The target is RNA polymerase subunit sigma-24 from Emticicia.

Target sequence: MTDEAAMQLVAGGDLDKAAILYERYKRPLFNFYLRFGVARDSSQDLTQQVFYRIIHYRQSYKDGYEFKTWIYRIARNIYHDYLKEQSHNFKDLNENFDLAEEENYDDEQYLLIQKALKKIPQEYQDVLRLSRYEDLKYEEIANVLNISVSLVKVRVHRGLKQLKEEFLKLN

Starting minibinder sequence: SRRRSDDESDEERRRRRRREPMIAILIEIIRILIRRYNEMVRTGSQSPESIRILADFIASLKQLLARLRAQ

Predicted complex (target, then binder):
């Protein structure tokens, strides 16, 4: 059963078919949130919220629409809502991690890259973070963001330039 | 006193407004899925893998519900 066929059944009221999509996407979505800098417990919660949204907003799924694009659009919207709530509550996402810097230099560079990413425009952050997901090609990113593939390529190129500039400022 | 900042009251009201409808809808979704699970088990109409996948999904939504109720 394709993802699109399963989601059409969910939209028609066969809510149990969402379990198939959960089994297929629970790990990719969990990793998506981790790569966006969300802590592990919160990443699990946001992943679960994606599937709540799929069922609740099932009537918004259009026939012929690529499901992968649709679910990652939902995931991104949930991420941005999560950021707004963290800003109001001021919870430490990346600032509250407990890893020792001296023991793991790869983790240190990862954290510096995340700091640099936060300083560039959001549209560049979006394409750079999505392009690092192994399951998203530039065509899929274009669909998620509702932009052309050419614009994705331009934003990746300009985003990498700005990311490099911001990363060098932190060193 | 009794007087609190407007930001705290407004934010608490906004969170409750978002969370309360989500909790109610999530409870209904879980009830529908449990009925379907019990039907599948009773009739034997679905594979053991399909039943396991549905059970895991129900468990994940119950975890979400518990966390929404905790605050």

All structures and binding effects described here are computed predictions, not measurements.

## Mutant 1

The binder receives Leu54His, Ser60Gln and Arg67Tyr in helix 2. Leu54 rests on target Asp16 and Ala19, Ser60 meets target Tyr22 and Gln48, and Arg67 bonds to the target's Asp45 side chain and Asp41 backbone. Together, the replacements are predicted to impair binding severely. No reliable pose emerges. Tyrosine cannot keep the Asp45 salt bridge, but any of the three could be responsible.

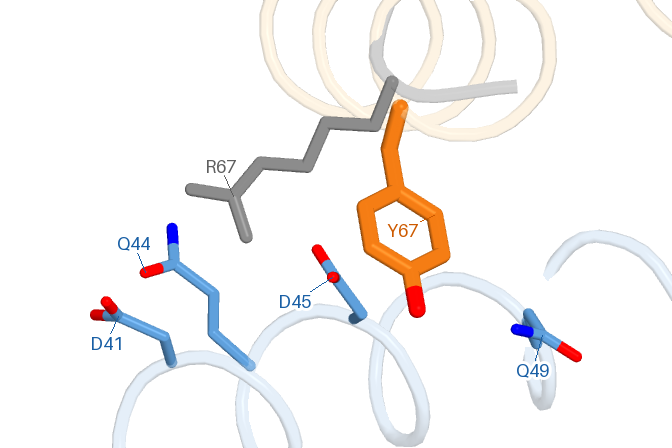
Arg67Tyr overlaid on the parent pose near target Asp41 and Asp45, with the old side chain gray, the new one orange and target residues blue. In every panel, a dashed line is a polar contact in that particular model; the text counts only contacts that most of the models share.

## Mutant 2

Ile53His changes a helix 2 residue lying against target Ala19 and Glu23. The mutant should bind less avidly than the parent sequence, still the starting design. His53 keeps only the Glu23 contact, suggesting that a polar ring covers alanine's methyl group less well than isoleucine does.

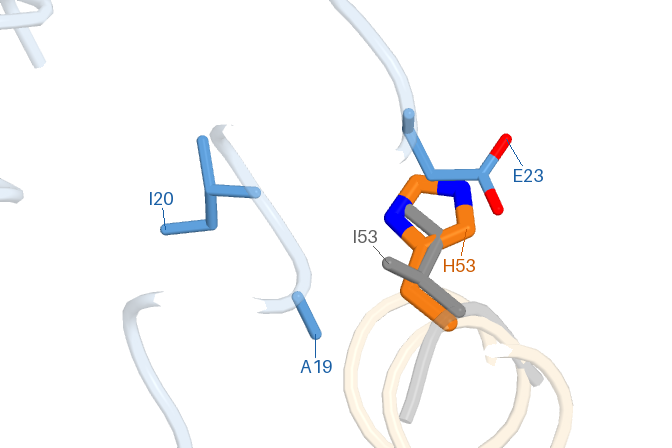
Ile53His beside target Ala19, Ile20 and Glu23.

## Mutant 3

This mutant combines Arg18Lys, Phe57Trp and Arg67Lys. Arg18 grazes target Glu85, Arg67 pairs with target Asp45, and Phe57 nestles among target Ala18, Ala19, Tyr22, Phe51 and Ile55. Against the parent sequence, it loses heavily on predicted affinity. Its placement is uncertain. Tryptophan may be too large for this hydrophobic pocket, though its effect is not isolated.

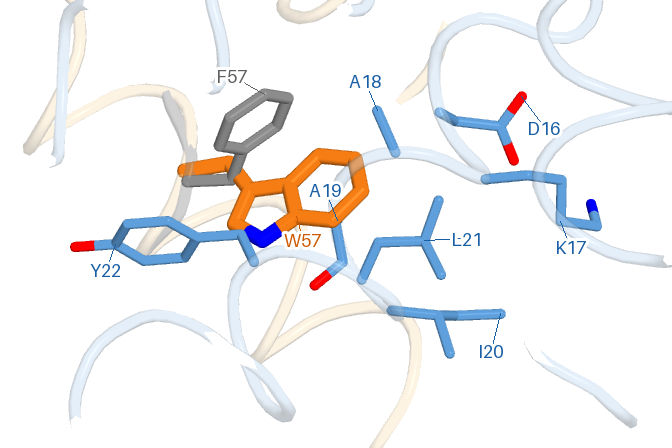
Phe57Trp overlaid on the parent pose near target Ala18, Ala19 and Tyr22.

## Mutant 4

Glu11Ile, Leu26Gln and Ile29Val all fall in helix 1. Glu11 touches target His88, Leu26 target Tyr52, and Ile29 target Tyr52 and Ile55. In the model, the combination hurts binding badly. No dependable complex forms, possibly because polar glutamine and shorter valine erode the hydrophobic cover over Tyr52.

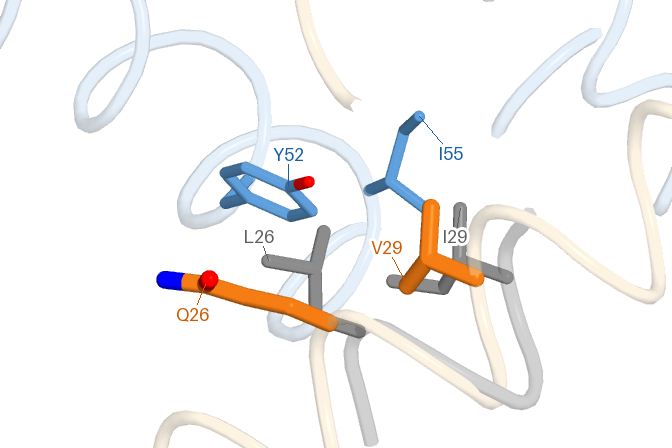
Ile29Val and Leu26Gln beside target Tyr52 and Ile55.

## Mutant 5

Leu33Met alters a helix 1 residue seated against target Leu15 and Asp16. When introduced alone, it is predicted to impair binding greatly. Methionine touches the same residues, so the contacts do not explain the loss. Leucine's branched shape may fit better than a flexible chain.

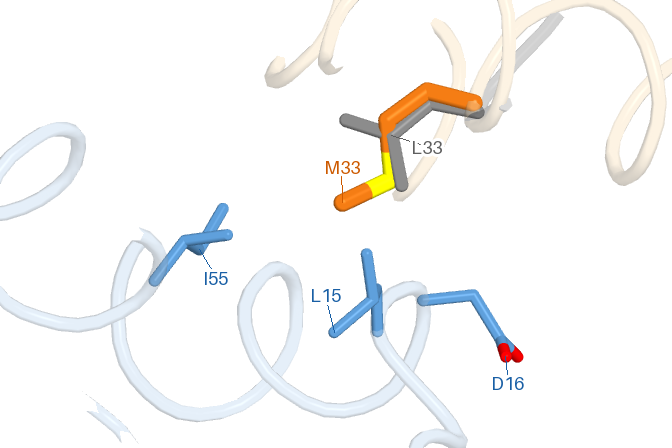
Leu33Met beside target Leu15, Asp16 and Ile55.

## Mutant 6

Ile25Trp enlarges a helix 1 side chain that leans on target Tyr52 and His56. The mutant is expected to bind less avidly than the parent sequence. The binder adopts a different pose, with Trp25 against target Leu163, Lys164 and Phe167. The bulky indole probably fits the original site poorly.

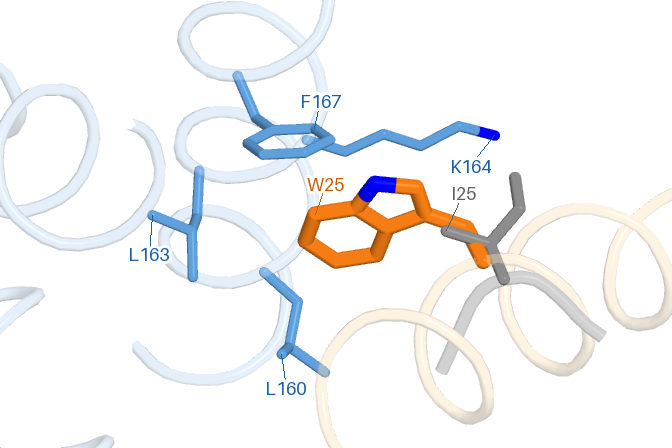
Ile25Trp near target Leu163, Lys164 and Phe167, with the parent binder overlaid on the new pose.

## Mutant 7

Leu33Lys puts a positive charge where leucine meets target Leu15 and Asp16. Against the parent sequence, this mutant loses by a wide margin on computed affinity. It has no convincing pose. Although lysine could in principle pair with Asp16, this result and Leu33Met suggest that compact hydrophobic packing matters more.

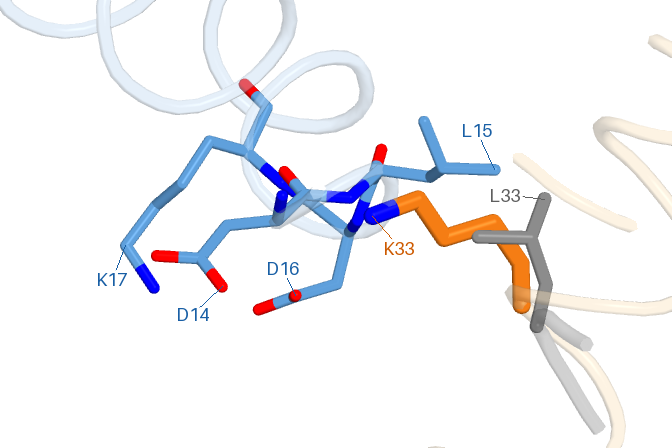
Leu33Lys overlaid on the parent pose near target Leu15 and Asp16.

## Mutant 8

Arg18Asn shortens and neutralizes a helix 1 residue that only brushes target Glu85. When modelled, the replacement helps binding. Asn18 makes no lasting target contact, so the contacts leave the gain unexplained. Less charge repulsion within this arginine-rich stretch of the binder is one possibility. Arg18Asn joins the parent sequence.

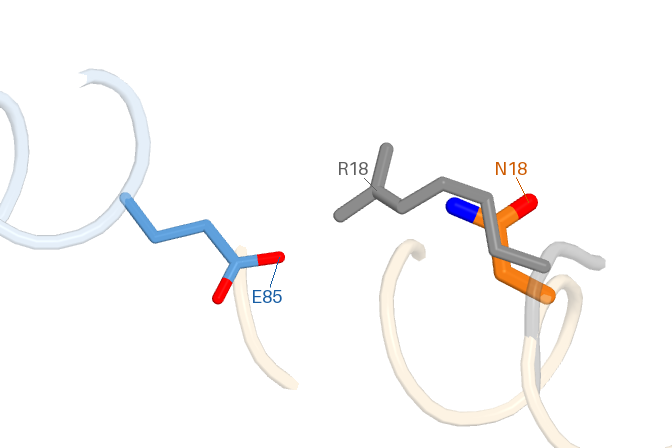
Arg18Asn shown with target Glu85.

## Mutant 9

Arg15Val, Asp56Ser and Phe57Pro are made on the new parent. Arg15 lies against target Glu85, Asp56 sits near the like-charged target Glu23, and Phe57 fills the hydrophobic pocket. The replacements are predicted to impair binding sharply. No trustworthy pose results. Proline removes the aromatic ring and may distort helix 2, plausibly outweighing any relief of charge repulsion.

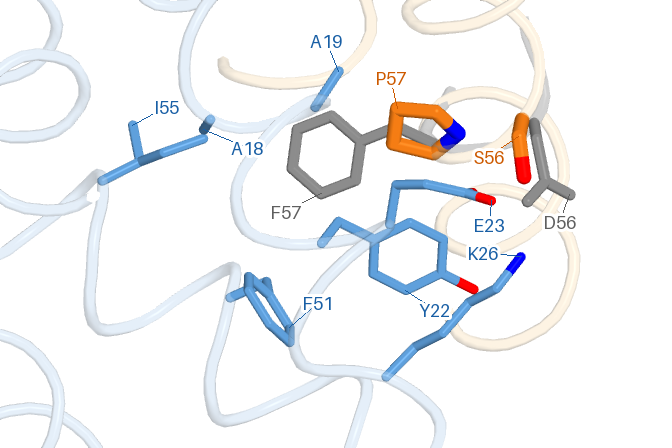
Phe57Pro and Asp56Ser overlaid on the parent pose near target Tyr22, Glu23 and Phe51.

## Mutant 10

Glu11Asn, Leu33Tyr and Phe57Val come together. Glu11 skims target His88 and Asn89, Leu33 meets target Leu15 and Asp16, and Phe57 occupies its pocket. The mutant is expected to bind far less avidly than the parent sequence. Its binding mode is unresolved. Valine may underfill the pocket, while tyrosine may crowd the space that leucine fits.

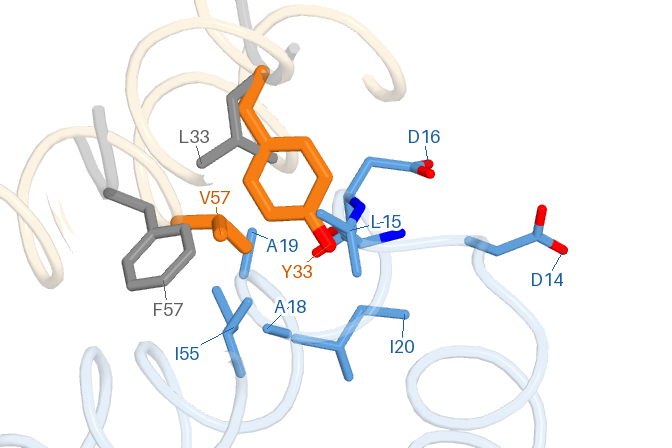
Phe57Val and Leu33Tyr overlaid on the parent pose near target Leu15, Asp16, Ala19 and Ile55.

## Mutant 11

The replacements are Arg36Gln, Ile53Leu and Arg67Lys. Arg36 rests on target Asp16, Ile53 covers target Ala19 and Glu23, and Arg67 forms a salt bridge with target Asp45. Against the parent sequence, the mutant loses heavily on predicted affinity. It cannot be placed reliably. Shorter side chains may reach the aspartates poorly, and leucine's different branching could also contribute.

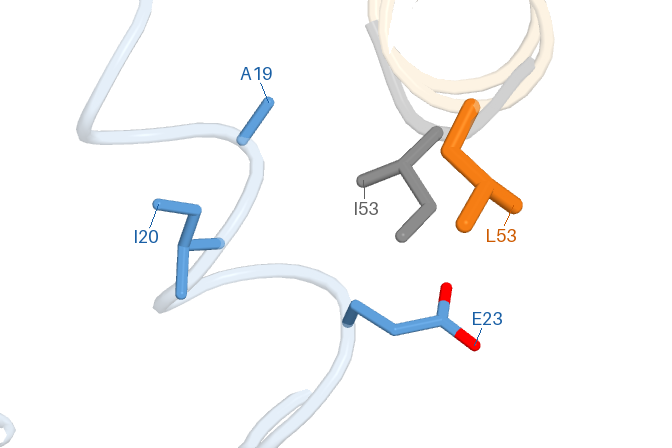
Ile53Leu overlaid on the parent pose near target Ala19, Ile20 and Glu23.

## Mutant 12

This mutant carries Glu8Tyr, Asp56Ser and Leu61Ala. Glu8 has no stable target partner, Asp56 lies near target Glu23, and Leu61 lightly contacts target Gln48 and Tyr52. In the model, the set hurts binding severely. No clear pose emerges, and such marginal contacts hardly explain why. Leu61 might help brace the binder's helices.

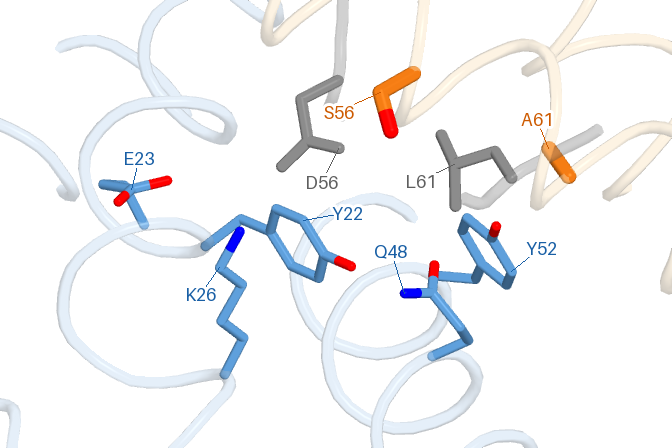
Leu61Ala and Asp56Ser with target Glu23, Gln48 and Tyr52.

## Mutant 13

Leu26Glu, Arg36Met and Met40Tyr alter helix 1, where Leu26 contacts target Tyr52 while Arg36 and Met40 both meet target Asp16. Introduced together, they are predicted to impair binding greatly. The complex is poorly defined. Placing a carboxylate against an aromatic ring and removing a positive charge beside Asp16 are both plausible costs.

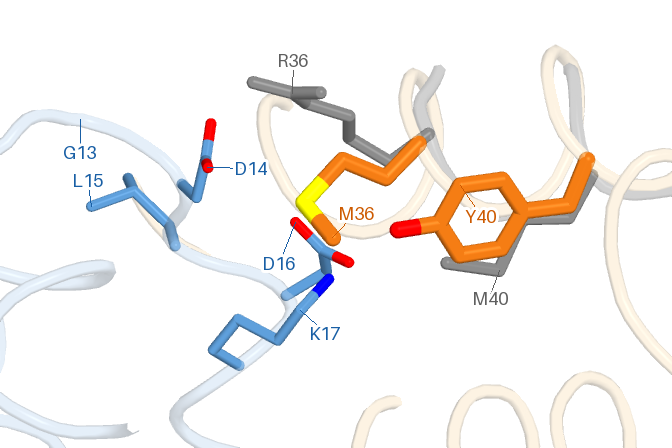
Arg36Met and Met40Tyr overlaid on the parent pose near target Leu15, Asp16 and Lys17.

## Mutant 14

Pro21Glu, Met22Arg and Ile25Val cluster in helix 1. Pro21 has no persistent target contact, Met22 lies on target Gln49 and Tyr52, and Ile25 on target Tyr52 and His56. The mutant is expected to bind more avidly than the parent sequence.

Glu21 just reaches His56, Arg22 retains only Tyr52, and Val25 keeps both partners. Elsewhere, binder Arg67 loses its salt bridge to target Asp45. Removing proline may steady the helix, and arginine can lie favorably against an aromatic ring, but no single replacement can be credited. All three join the parent sequence.

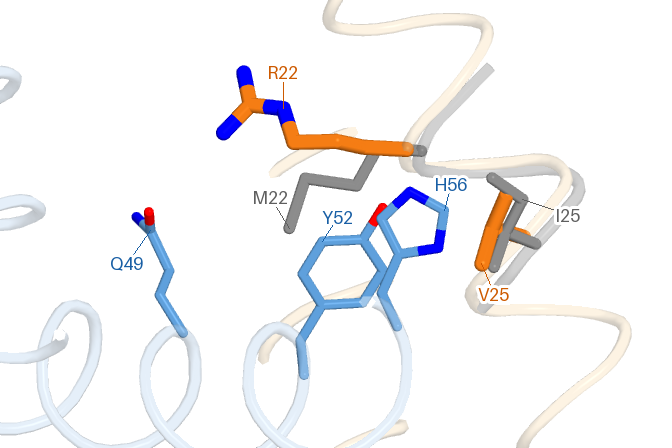
Ile25Val and Met22Arg beside target Gln49, Tyr52 and His56.

## Mutant 15

Ile29Val, Met40Trp and Phe57Leu are combined. Ile29 touches target Tyr52 and Ile55, Met40 touches target Asp16, and Phe57 sits in the pocket lined by target Tyr22 and Phe51. Against the parent sequence, the mutant loses badly on computed affinity. No credible pose is found. Leucine may not reproduce the ring's packing, although the other replacements could share the blame.

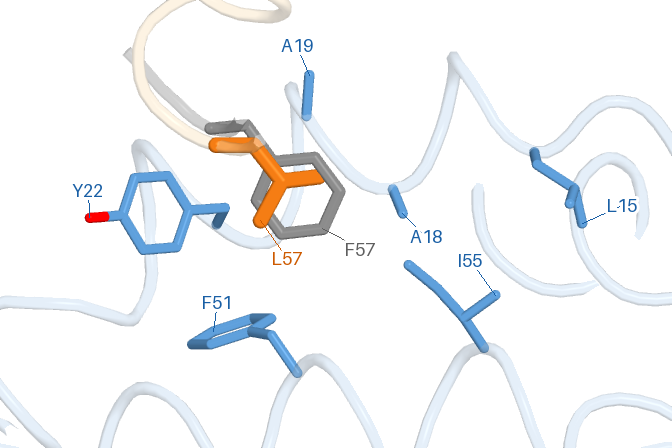
Phe57Leu among target Ala18, Ala19, Tyr22, Phe51 and Ile55.

## Mutant 16

Here Glu11Phe and Ser50Thr accompany Ile29Val. Glu11 grazes target His88, Ser50 has no regular target partner, and Ile29 spans target Tyr52 and Ile55. When modelled, the combination hurts binding severely.

Phe11 and Thr50 make no lasting target contacts, and Val29 keeps Ile55 but loses Tyr52. Salt bridges gained from binder Arg15 to target Glu85 and from binder Arg67 to target Asp45 do not compensate. Every mutant containing Ile29Val fares much worse, suggesting that isoleucine's extra carbon matters, though the replacement is never tested alone.

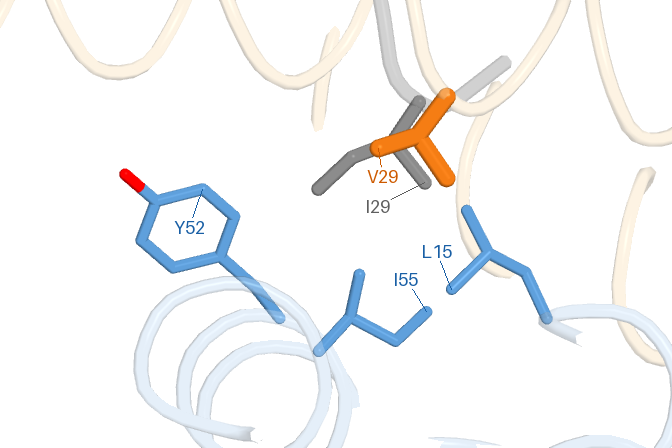
Ile29Val with target Leu15, Tyr52 and Ile55.

## What the predictions favor

The best design is mutant 14, which carries Arg18Asn, Pro21Glu, Met22Arg and Ile25Val and is predicted to bind far better than the starting design.

Final sequence: SRRRSDDESDEERRRRRNREERIAVLIEIIRILIRRYNEMVRTGSQSPESIRILADFIASLKQLLARLRAQ

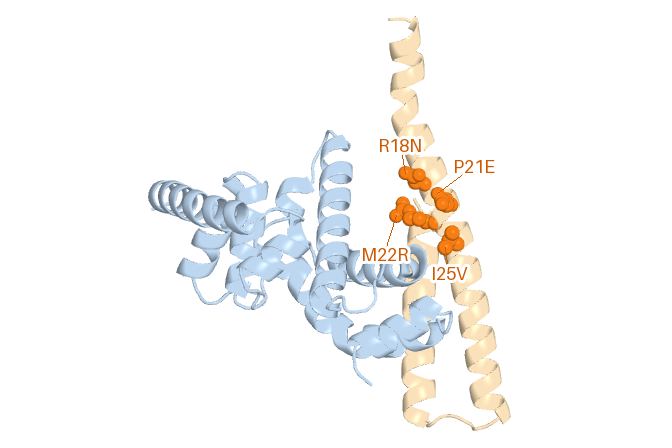
The final complex, with the target pale blue, the binder pale orange and side chains that differ from the start as orange spheres.

The predictions favor a closely fitted hydrophobic face across both binder helices. Helix 2 supplies Phe57 for the pocket formed by target Ala18, Ala19, Tyr22, Phe51 and Ile55, with aliphatic Ile53 and Leu54 alongside. Helix 1 places branched Val25, Leu26 and Ile29 around target Tyr52, and Ile32 and Leu33 on target Leu15.

Polar side chains suit the rim: binder Arg22 on target Tyr52, Arg36 paired with target Asp16, and Gln63 hydrogen-bonded to target Gln44 and Gln48. The salt bridge from binder Arg67 appears dispensable, and the predicted gains come from changes within binder positions 18 to 25.

Single replacements argue against methionine or lysine at binder position 33, tryptophan at 25 and histidine at 53. Combined replacements, less conclusively, argue against replacing Phe57, shortening Ile29 or making Leu26 polar.